# A nanobody against an NTF2 fold protein from Acidobacteriota

The starting design was a nanobody modelled against an NTF2 fold domain-containing protein from Acidobacteriota.

Target: MRVRVFRSAILLLAAAAVCQSAASYKPTSGFVPDSKTAVAVAEAVLIPVYGKEHIESERPFTATLKRDVWTIEGTLYCLDTKGAKIADCDGGVAVVKISKSDGRVLYMLHGQ

Starting nanobody: EVQLVESGGGLVQAGGSLRLSCVASGILYEDYRQAWYRQPPGNERDWVATIRYDRTNYADSVKGRFTVSRDNAKNTLYLQMNSLEPEDTATYYCWDGEDDIWGQGTLVTVSS

Backbone model:
Amino acid sequence: MRVRVFRSAILLLAAAAVCQSAASYKPTSGFVPDSKTAVAVAEAVLIPVYGKEHIESERPFTATLKRDVWTIEGTLYCLDTKGAKIADCDGGVAVVKISKSDGRVLYMLHGQ
Amino acid sequence: EVQLVESGGGLVQAGGSLRLSCVASGILYEDYRQAWYRQPPGNERDWVATIRYDRTNYADSVKGRFTVSRDNAKNTLYLQMNSLEPEDTATYYCWDGEDDIWGQGTLVTVSS
Repeated sequence: MRVRVFRSAILLLAAAAVCQSAASYKPTSGFVPDSKTAVAVAEAVLIPVYGKEHIESERPFTATLKRDVWTIEGTLYCLDTKGAKIADCDGGVAVVKISKSDGRVLYMLHGQ
Repeated sequence: EVQLVESGGGLVQAGGSLRLSCVASGILYEDYRQAWYRQPPGNERDWVATIRYDRTNYADSVKGRFTVSRDNAKNTLYLQMNSLEPEDTATYYCWDGEDDIWGQGTLVTVSS
């Protein structure tokens, strides 16, 4: 009787071990599930580009969801205490768009 | 060139109050975004408050306790600090966001 068991074990190991089907975790609510997370991600990617203090001075950042896209915007301090626009107030704020489902930064600018 | 000088720091017991001043040596435009930052010993500089025109915003850790204001006739930015806690111990800086100019800082120490 030949010991044939050893060759079958080696072939199965080689075929199965590659596992190019590596499982990744994808939360059902998406990688950026809520506005608090969206703001945190937005600030984290804006700071290295525009400077920590410049981004922080534009707080609060607000996140609005449409379909699968978060839009995160800084505060443009161009409103009086009654909420009316101040004439000739100019400048811009940081804006980021982020995919809710996969967390990609889709778009970034600082307005003028 | 505008120069910024902070004053009013010192040693205070927890629950106490201090008012910081930041005097500008040039024109202090009300349409400039101006801010207070603080640097706790051995830590990064953290945002405290922003002002432009009549709009103000605060870090969550100081909201309701600190008030930023401006007196354009005196070219002076203020930070009123009430209900001080040991965690408020830091060097406090004023900042002009238009010209990216910092003051030298004033030390606040809150003892328990």

Residues are numbered sequentially along each chain, without an antibody numbering scheme. All structures and outcomes here were computed, so real binding may differ.

The nanobody sat across two patches. Its framework residues Tyr37, Arg45, Trp47 and Trp102, with Arg33 of CDR1 and Trp95 of CDR3, lay along a target helical stretch, Lys52 to Glu58. Its CDR2 faced the target loop region from Tyr77 to Asp90. Each candidate was built on the best design so far, called the reference, and compared with it.

## CDR2 and the target loop

Y53L replaced the binder's CDR2 tyrosine that rested on target Ile86 and Cys89. The candidate ranked worse, and its placement on the target was uncertain. Leucine is hydrophobic but smaller, and may have covered this patch less well than the ring.

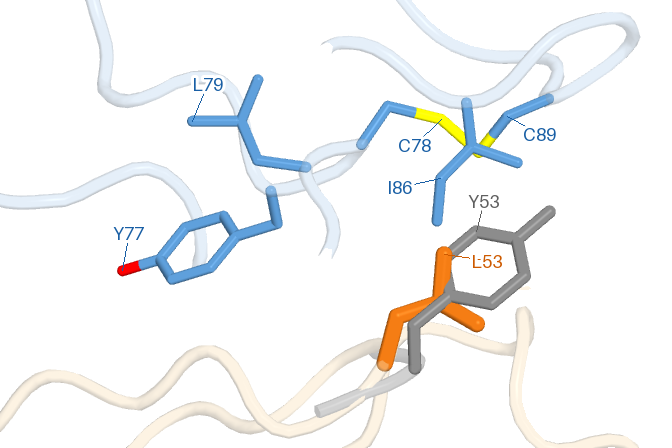
Y53L near target Ile86 and Cys89, with the old side chain gray, the new one orange and target residues blue. Each close-up shows one of several predicted models, with close polar atoms joined by dashes; only those that persist from model to model count as bonds in the text.

Y53V, R55F and G97Y altered the same tyrosine, the binder's Arg55 against target Tyr77, and CDR3 Gly97, which grazed target His54. Together they were predicted to weaken binding greatly. No reliable complex emerged, and the loss could not be assigned to one substitution.

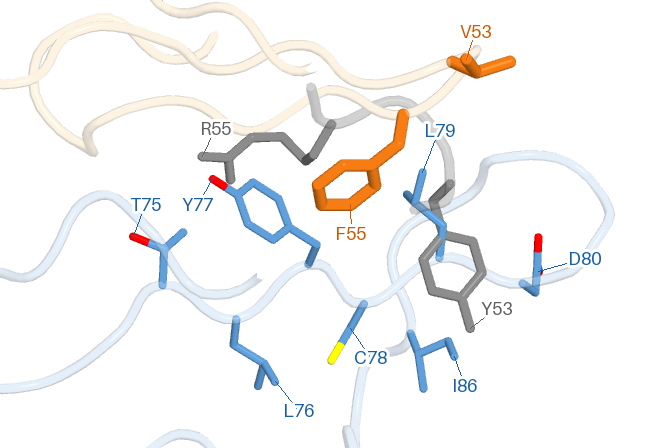
R55F and Y53V near target Tyr77, Leu79 and Ile86.

## CDR1, CDR3 and the target helix

R33I and N57E accompanied G97Y at the glycine beside target His54. The binder's Arg33 had touched target Ser57 and formed a salt bridge with Glu58, while its Asn57 lay on target Pro60 and Tyr77, hydrogen bonding to the latter. This candidate ranked worse, with no dependable binding geometry. Isoleucine cannot form a salt bridge, which may have contributed.

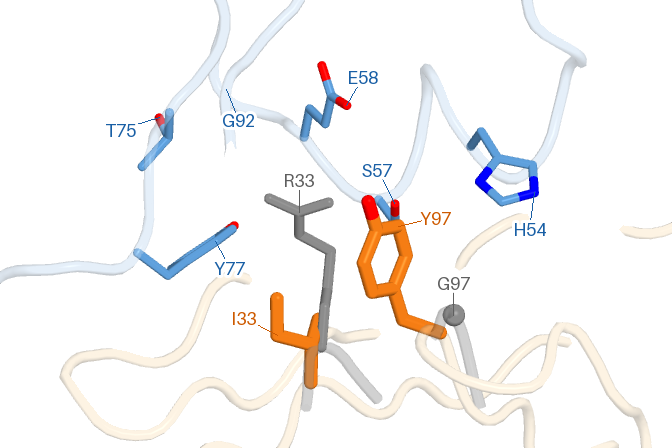
R33I and G97Y, overlaid on the earlier design's pose, near target His54, Ser57 and Glu58.

Y29R in CDR1 and D99H in CDR3 changed binder residues that had no consistent contact with the target. The pair was predicted to strengthen binding and entered the reference. Neither new residue engaged the target steadily, so contacts did not explain the gain.

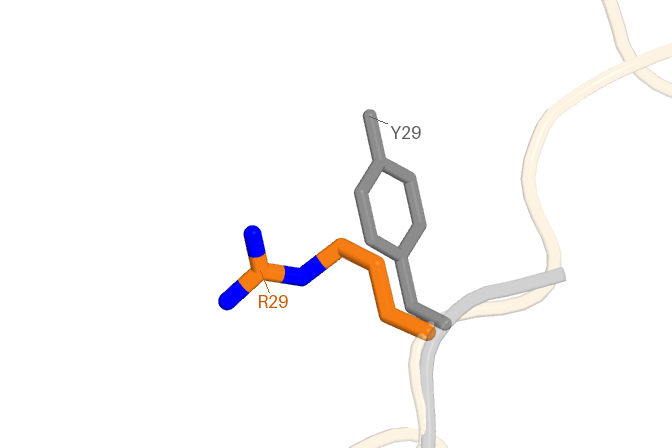
Y29R, with no target residue close enough to be drawn.

G97Y and E98K came next, both in CDR3, where Gly97 skimmed target His54 and Glu98 had no regular partner. The result ranked worse. The new tyrosine packed on target His54, while the binder's Arg33 left target Ser57 and hydrogen bonded to the backbone of Gly92. That rearrangement may have offset the added packing.

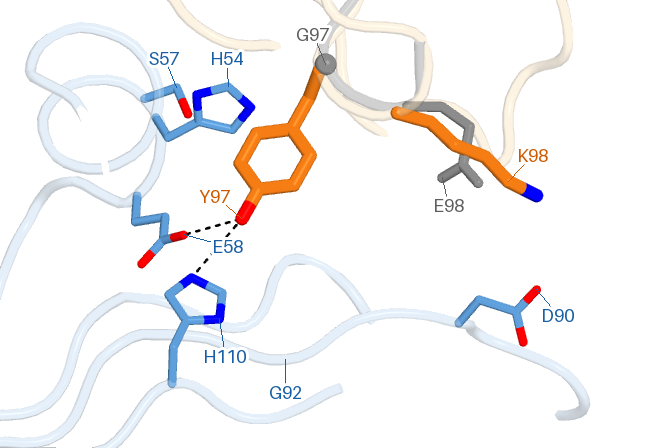
G97Y and E98K near target His54, Ser57, Glu58 and Gly92.

The same pair was then joined by T56I, at a CDR2 threonine that only brushed target Tyr77. This candidate ranked better, and all three substitutions were carried forward. The binder's Tyr97 packed on target His54 and hydrogen bonded to Glu58, its Glu44 met target Lys52, and its Arg52 gained a salt bridge with target Asp90. Only T56I separated this candidate from the previous one. Since the isoleucine made no steady target contact, its effect was probably indirect, perhaps through the shape of CDR2.

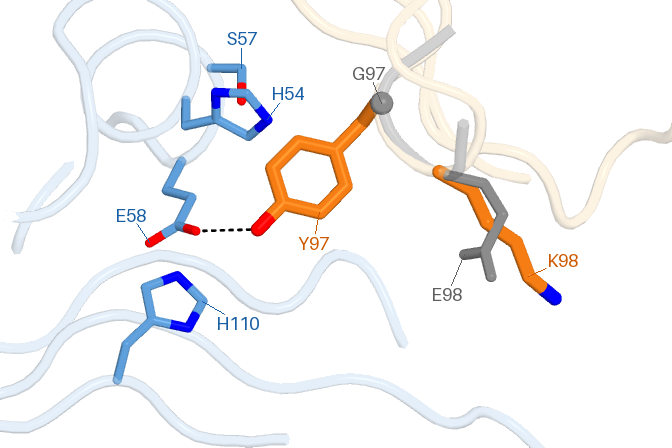
G97Y and E98K near target His54, Ser57, Glu58 and His110.

## CDR2 around target Tyr77

R52P and N57K replaced binder residues that both leaned on target Tyr77. Arg52 also bonded to the target backbone at Leu76 and Asp90 and paired with the Asp90 charge; Asn57 also touched target Pro60. Predicted binding weakened sharply, and the complex could not be placed reliably. Proline offers none of arginine's hydrogen bond donors, though the lysine may also have mattered.

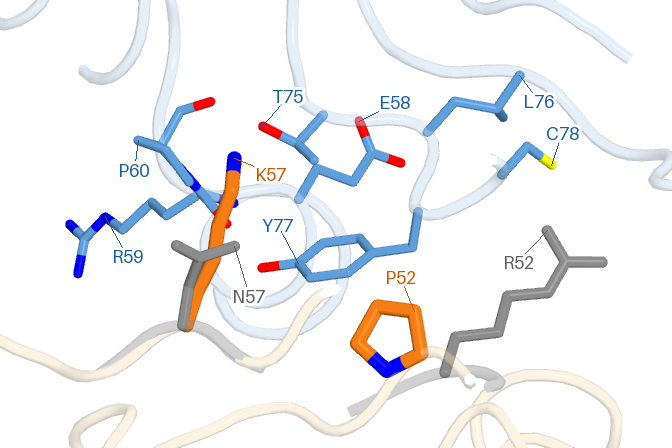
N57K and R52P, overlaid on the earlier design's pose, near target Pro60, Leu76 and Tyr77.

D54E lengthened a binder aspartate at the fringe of target Thr81, and N57W replaced the asparagine against target Pro60 and Tyr77. The candidate ranked far worse and had no well-defined placement. Tryptophan may have fitted poorly where a small amide had hydrogen bonded, but it was not tested alone.

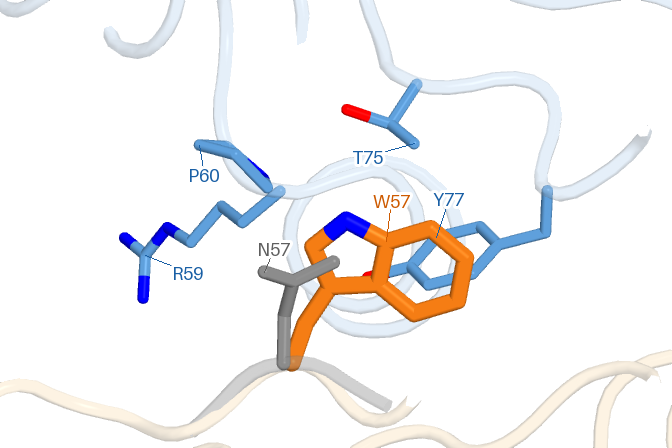
N57W, overlaid on the earlier design's pose, near target Arg59, Pro60 and Tyr77.

R33V, Y53F and R55N changed the binder's partners for target Glu58, for Ile86 and Cys89, and for Tyr77, respectively. A large weakening of binding was predicted, again without a trustworthy complex. Phenylalanine preserved the ring, but any tolerance for it was hidden by the other changes, including removal of the charge facing target Glu58.

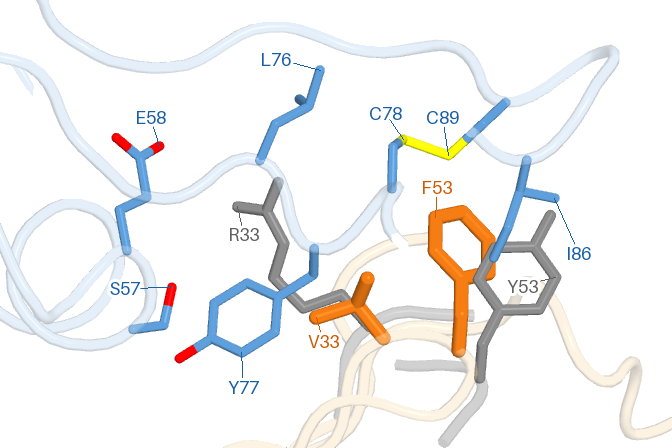
Y53F and R33V, overlaid on the earlier design's pose, near target Glu58, Ile86 and Cys89.

R55Q alone replaced the binder arginine lying on target Tyr77. It was predicted to strengthen binding and became part of the reference. Glutamine kept that contact, added target Leu79, and hydrogen bonded to the target backbone at Cys78 and Leu79. The binder's Asp54 also settled onto target Thr81. An amide can both donate and accept hydrogen bonds, and at this length it probably matched the loop's exposed backbone.

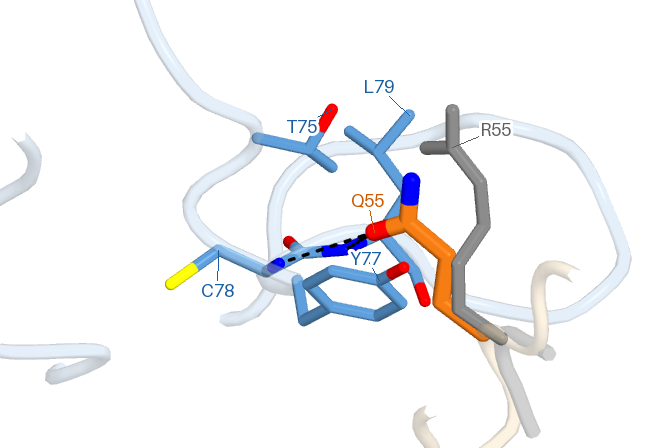
R55Q near target Tyr77, Cys78 and Leu79.

Y53L and N57V put aliphatic side chains where the binder's tyrosine covered target Ile86 and Cys89 and its asparagine met target Pro60 and Tyr77. This combination ranked much worse. Leucine hardly reached target Ile86, valine kept the packing without the hydrogen bond, and the binder's Arg52 lost its salt bridge to target Asp90. New contacts along the helix apparently did not compensate.

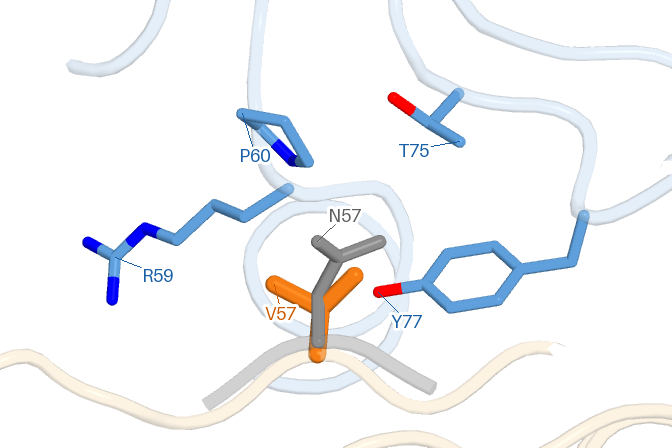
N57V near target Arg59, Pro60 and Tyr77.

## Where the helix and loop patches meet

T50N, R52S and D54Y were combined. The binder's Thr50 had touched target Ser57 and Tyr77 and bonded to the Ser57 backbone, its Arg52 held target Leu76, Tyr77 and Asp90, and its Asp54 touched target Thr81. The candidate ranked far worse. Asparagine added hydrogen bonds around the target helix, and tyrosine spread over target Asp80, Thr81 and Ile86. Serine, however, kept only the packing on target Tyr77. The salt bridges to target Asp90 and Glu58 both vanished, as did the hold of the binder's Tyr37 on target Glu53. Those losses probably outweighed the additions.

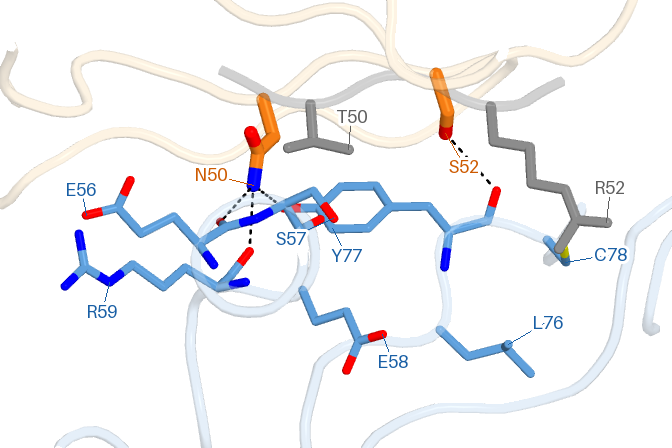
T50N and R52S near target Glu56, Ser57, Arg59 and Tyr77.

Q55K exchanged the binder glutamine that lay on target Tyr77 and Leu79 and bonded to the loop backbone. Binding was predicted to weaken. Lysine retained only target Tyr77, like the original arginine, suggesting that the site preferred glutamine's amide to a long cationic side chain.

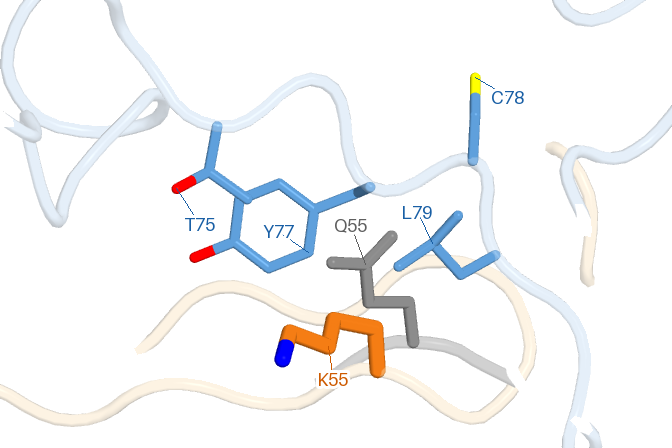
Q55K near target Tyr77, Cys78 and Leu79.

R33K, R52Q and Y53K altered the binder arginines paired with target Glu58 and Asp90, and the tyrosine over target Ile86 and Cys89. The candidate ranked worse. The binder's Lys33 only grazed target Ser57 and Glu58, so positive charge alone did not preserve that salt bridge. Its Gln52 packed on target Tyr77, Cys78 and Cys89 and kept the Asp90 backbone bond, but lost the salt bridge and the Leu76 bond. Its Lys53 touched only target Ile86. Any of these losses could have contributed.

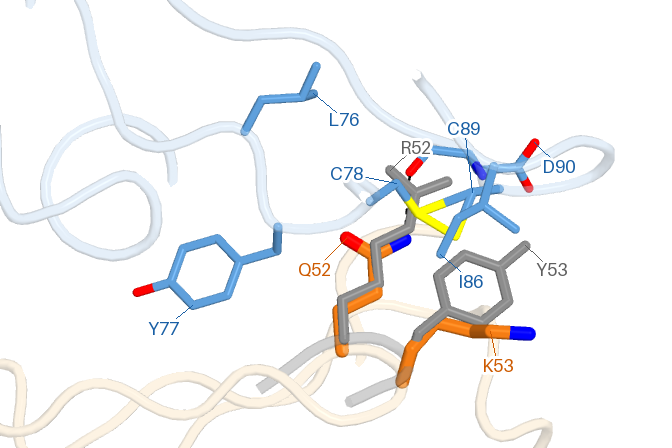
R52Q and Y53K near target Tyr77, Ile86, Cys89 and Asp90.

R52I, I56F and Y97L replaced the binder's arginine at target Leu76, Tyr77 and Asp90, its isoleucine at the edge of target Tyr77, and its tyrosine on target His54. They were predicted to weaken binding substantially, and no credible complex resulted. Removing the arginine's polar group was one plausible cause.

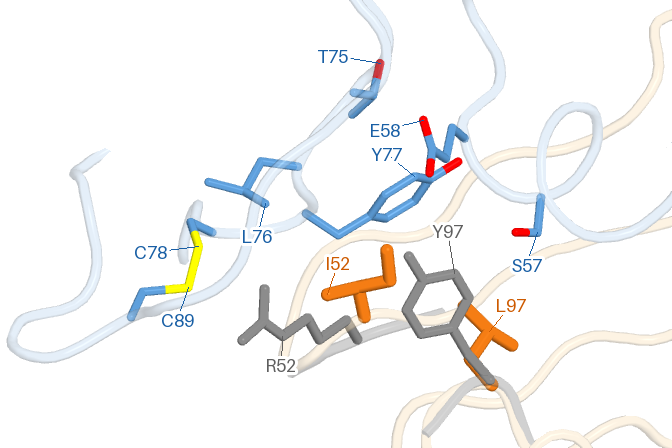
R52I and Y97L, overlaid on the earlier design's pose, near target Glu58, Leu76 and Tyr77.

T50M and R52S changed the binder threonine spanning target Ser57 and Tyr77 and the arginine reaching target Asp90. The pair ranked far worse, leaving the nanobody's position unresolved. Methionine lacks threonine's hydroxyl and serine lacks arginine's reach and charge, so either could have been responsible.

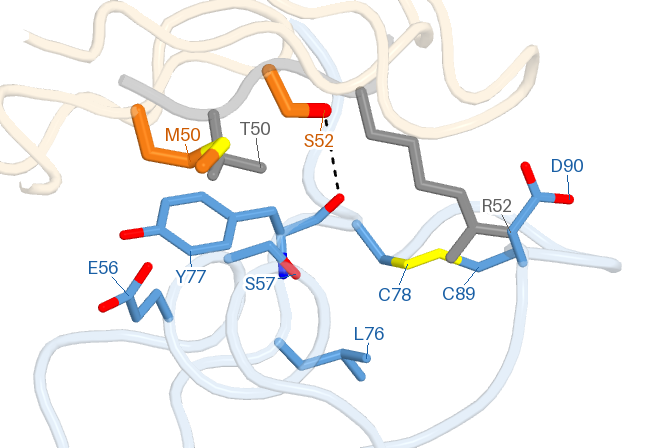
R52S and T50M near target Ser57, Tyr77 and Asp90.

## The whole interface

The best design was the R55Q candidate, which also carried Y29R, T56I, G97Y, E98K and D99H. It ranked far better than the start, and its interface was predicted with confidence.

Final nanobody: EVQLVESGGGLVQAGGSLRLSCVASGILREDYRQAWYRQPPGNERDWVATIRYDQINYADSVKGRFTVSRDNAKNTLYLQMNSLEPEDTATYYCWDYKHDIWGQGTLVTVSS

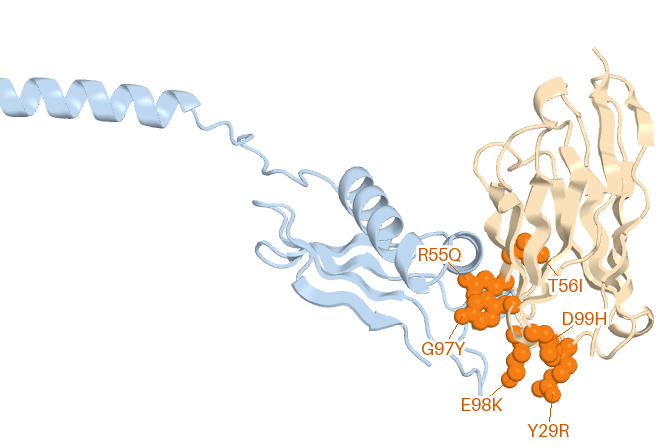
The final complex, with the target pale blue, the binder pale orange and side chains that differ from the start as orange spheres.

On the target loop, the predictions favored a CDR2 combining packing with well-placed polar groups. The clearest single-substitution evidence supported binder Gln55 against the target's Cys78 and Leu79 backbone, and the ring of binder Tyr53 over target Ile86 and Cys89. Binder Arg52, reaching target Asp90, and the small polar Thr50 and Asn57, flanking target Tyr77, also appeared worth keeping, although they were only replaced in combinations.

Along the helix, the predictions favored binder Arg33 opposite target Glu58. Binder Tyr97 on target His54 featured in a gain only alongside Ile56 and Lys98. The binder's Tyr37, Glu44, Arg45, Trp47, Trp95 and Trp102 supplied the remaining helix contacts and were never varied.

The predictions argued against aliphatic residues or lysine at binder position 53, a cation at 55, and combinations that gave up Arg33, Arg52 or Asn57, even when new contacts appeared elsewhere.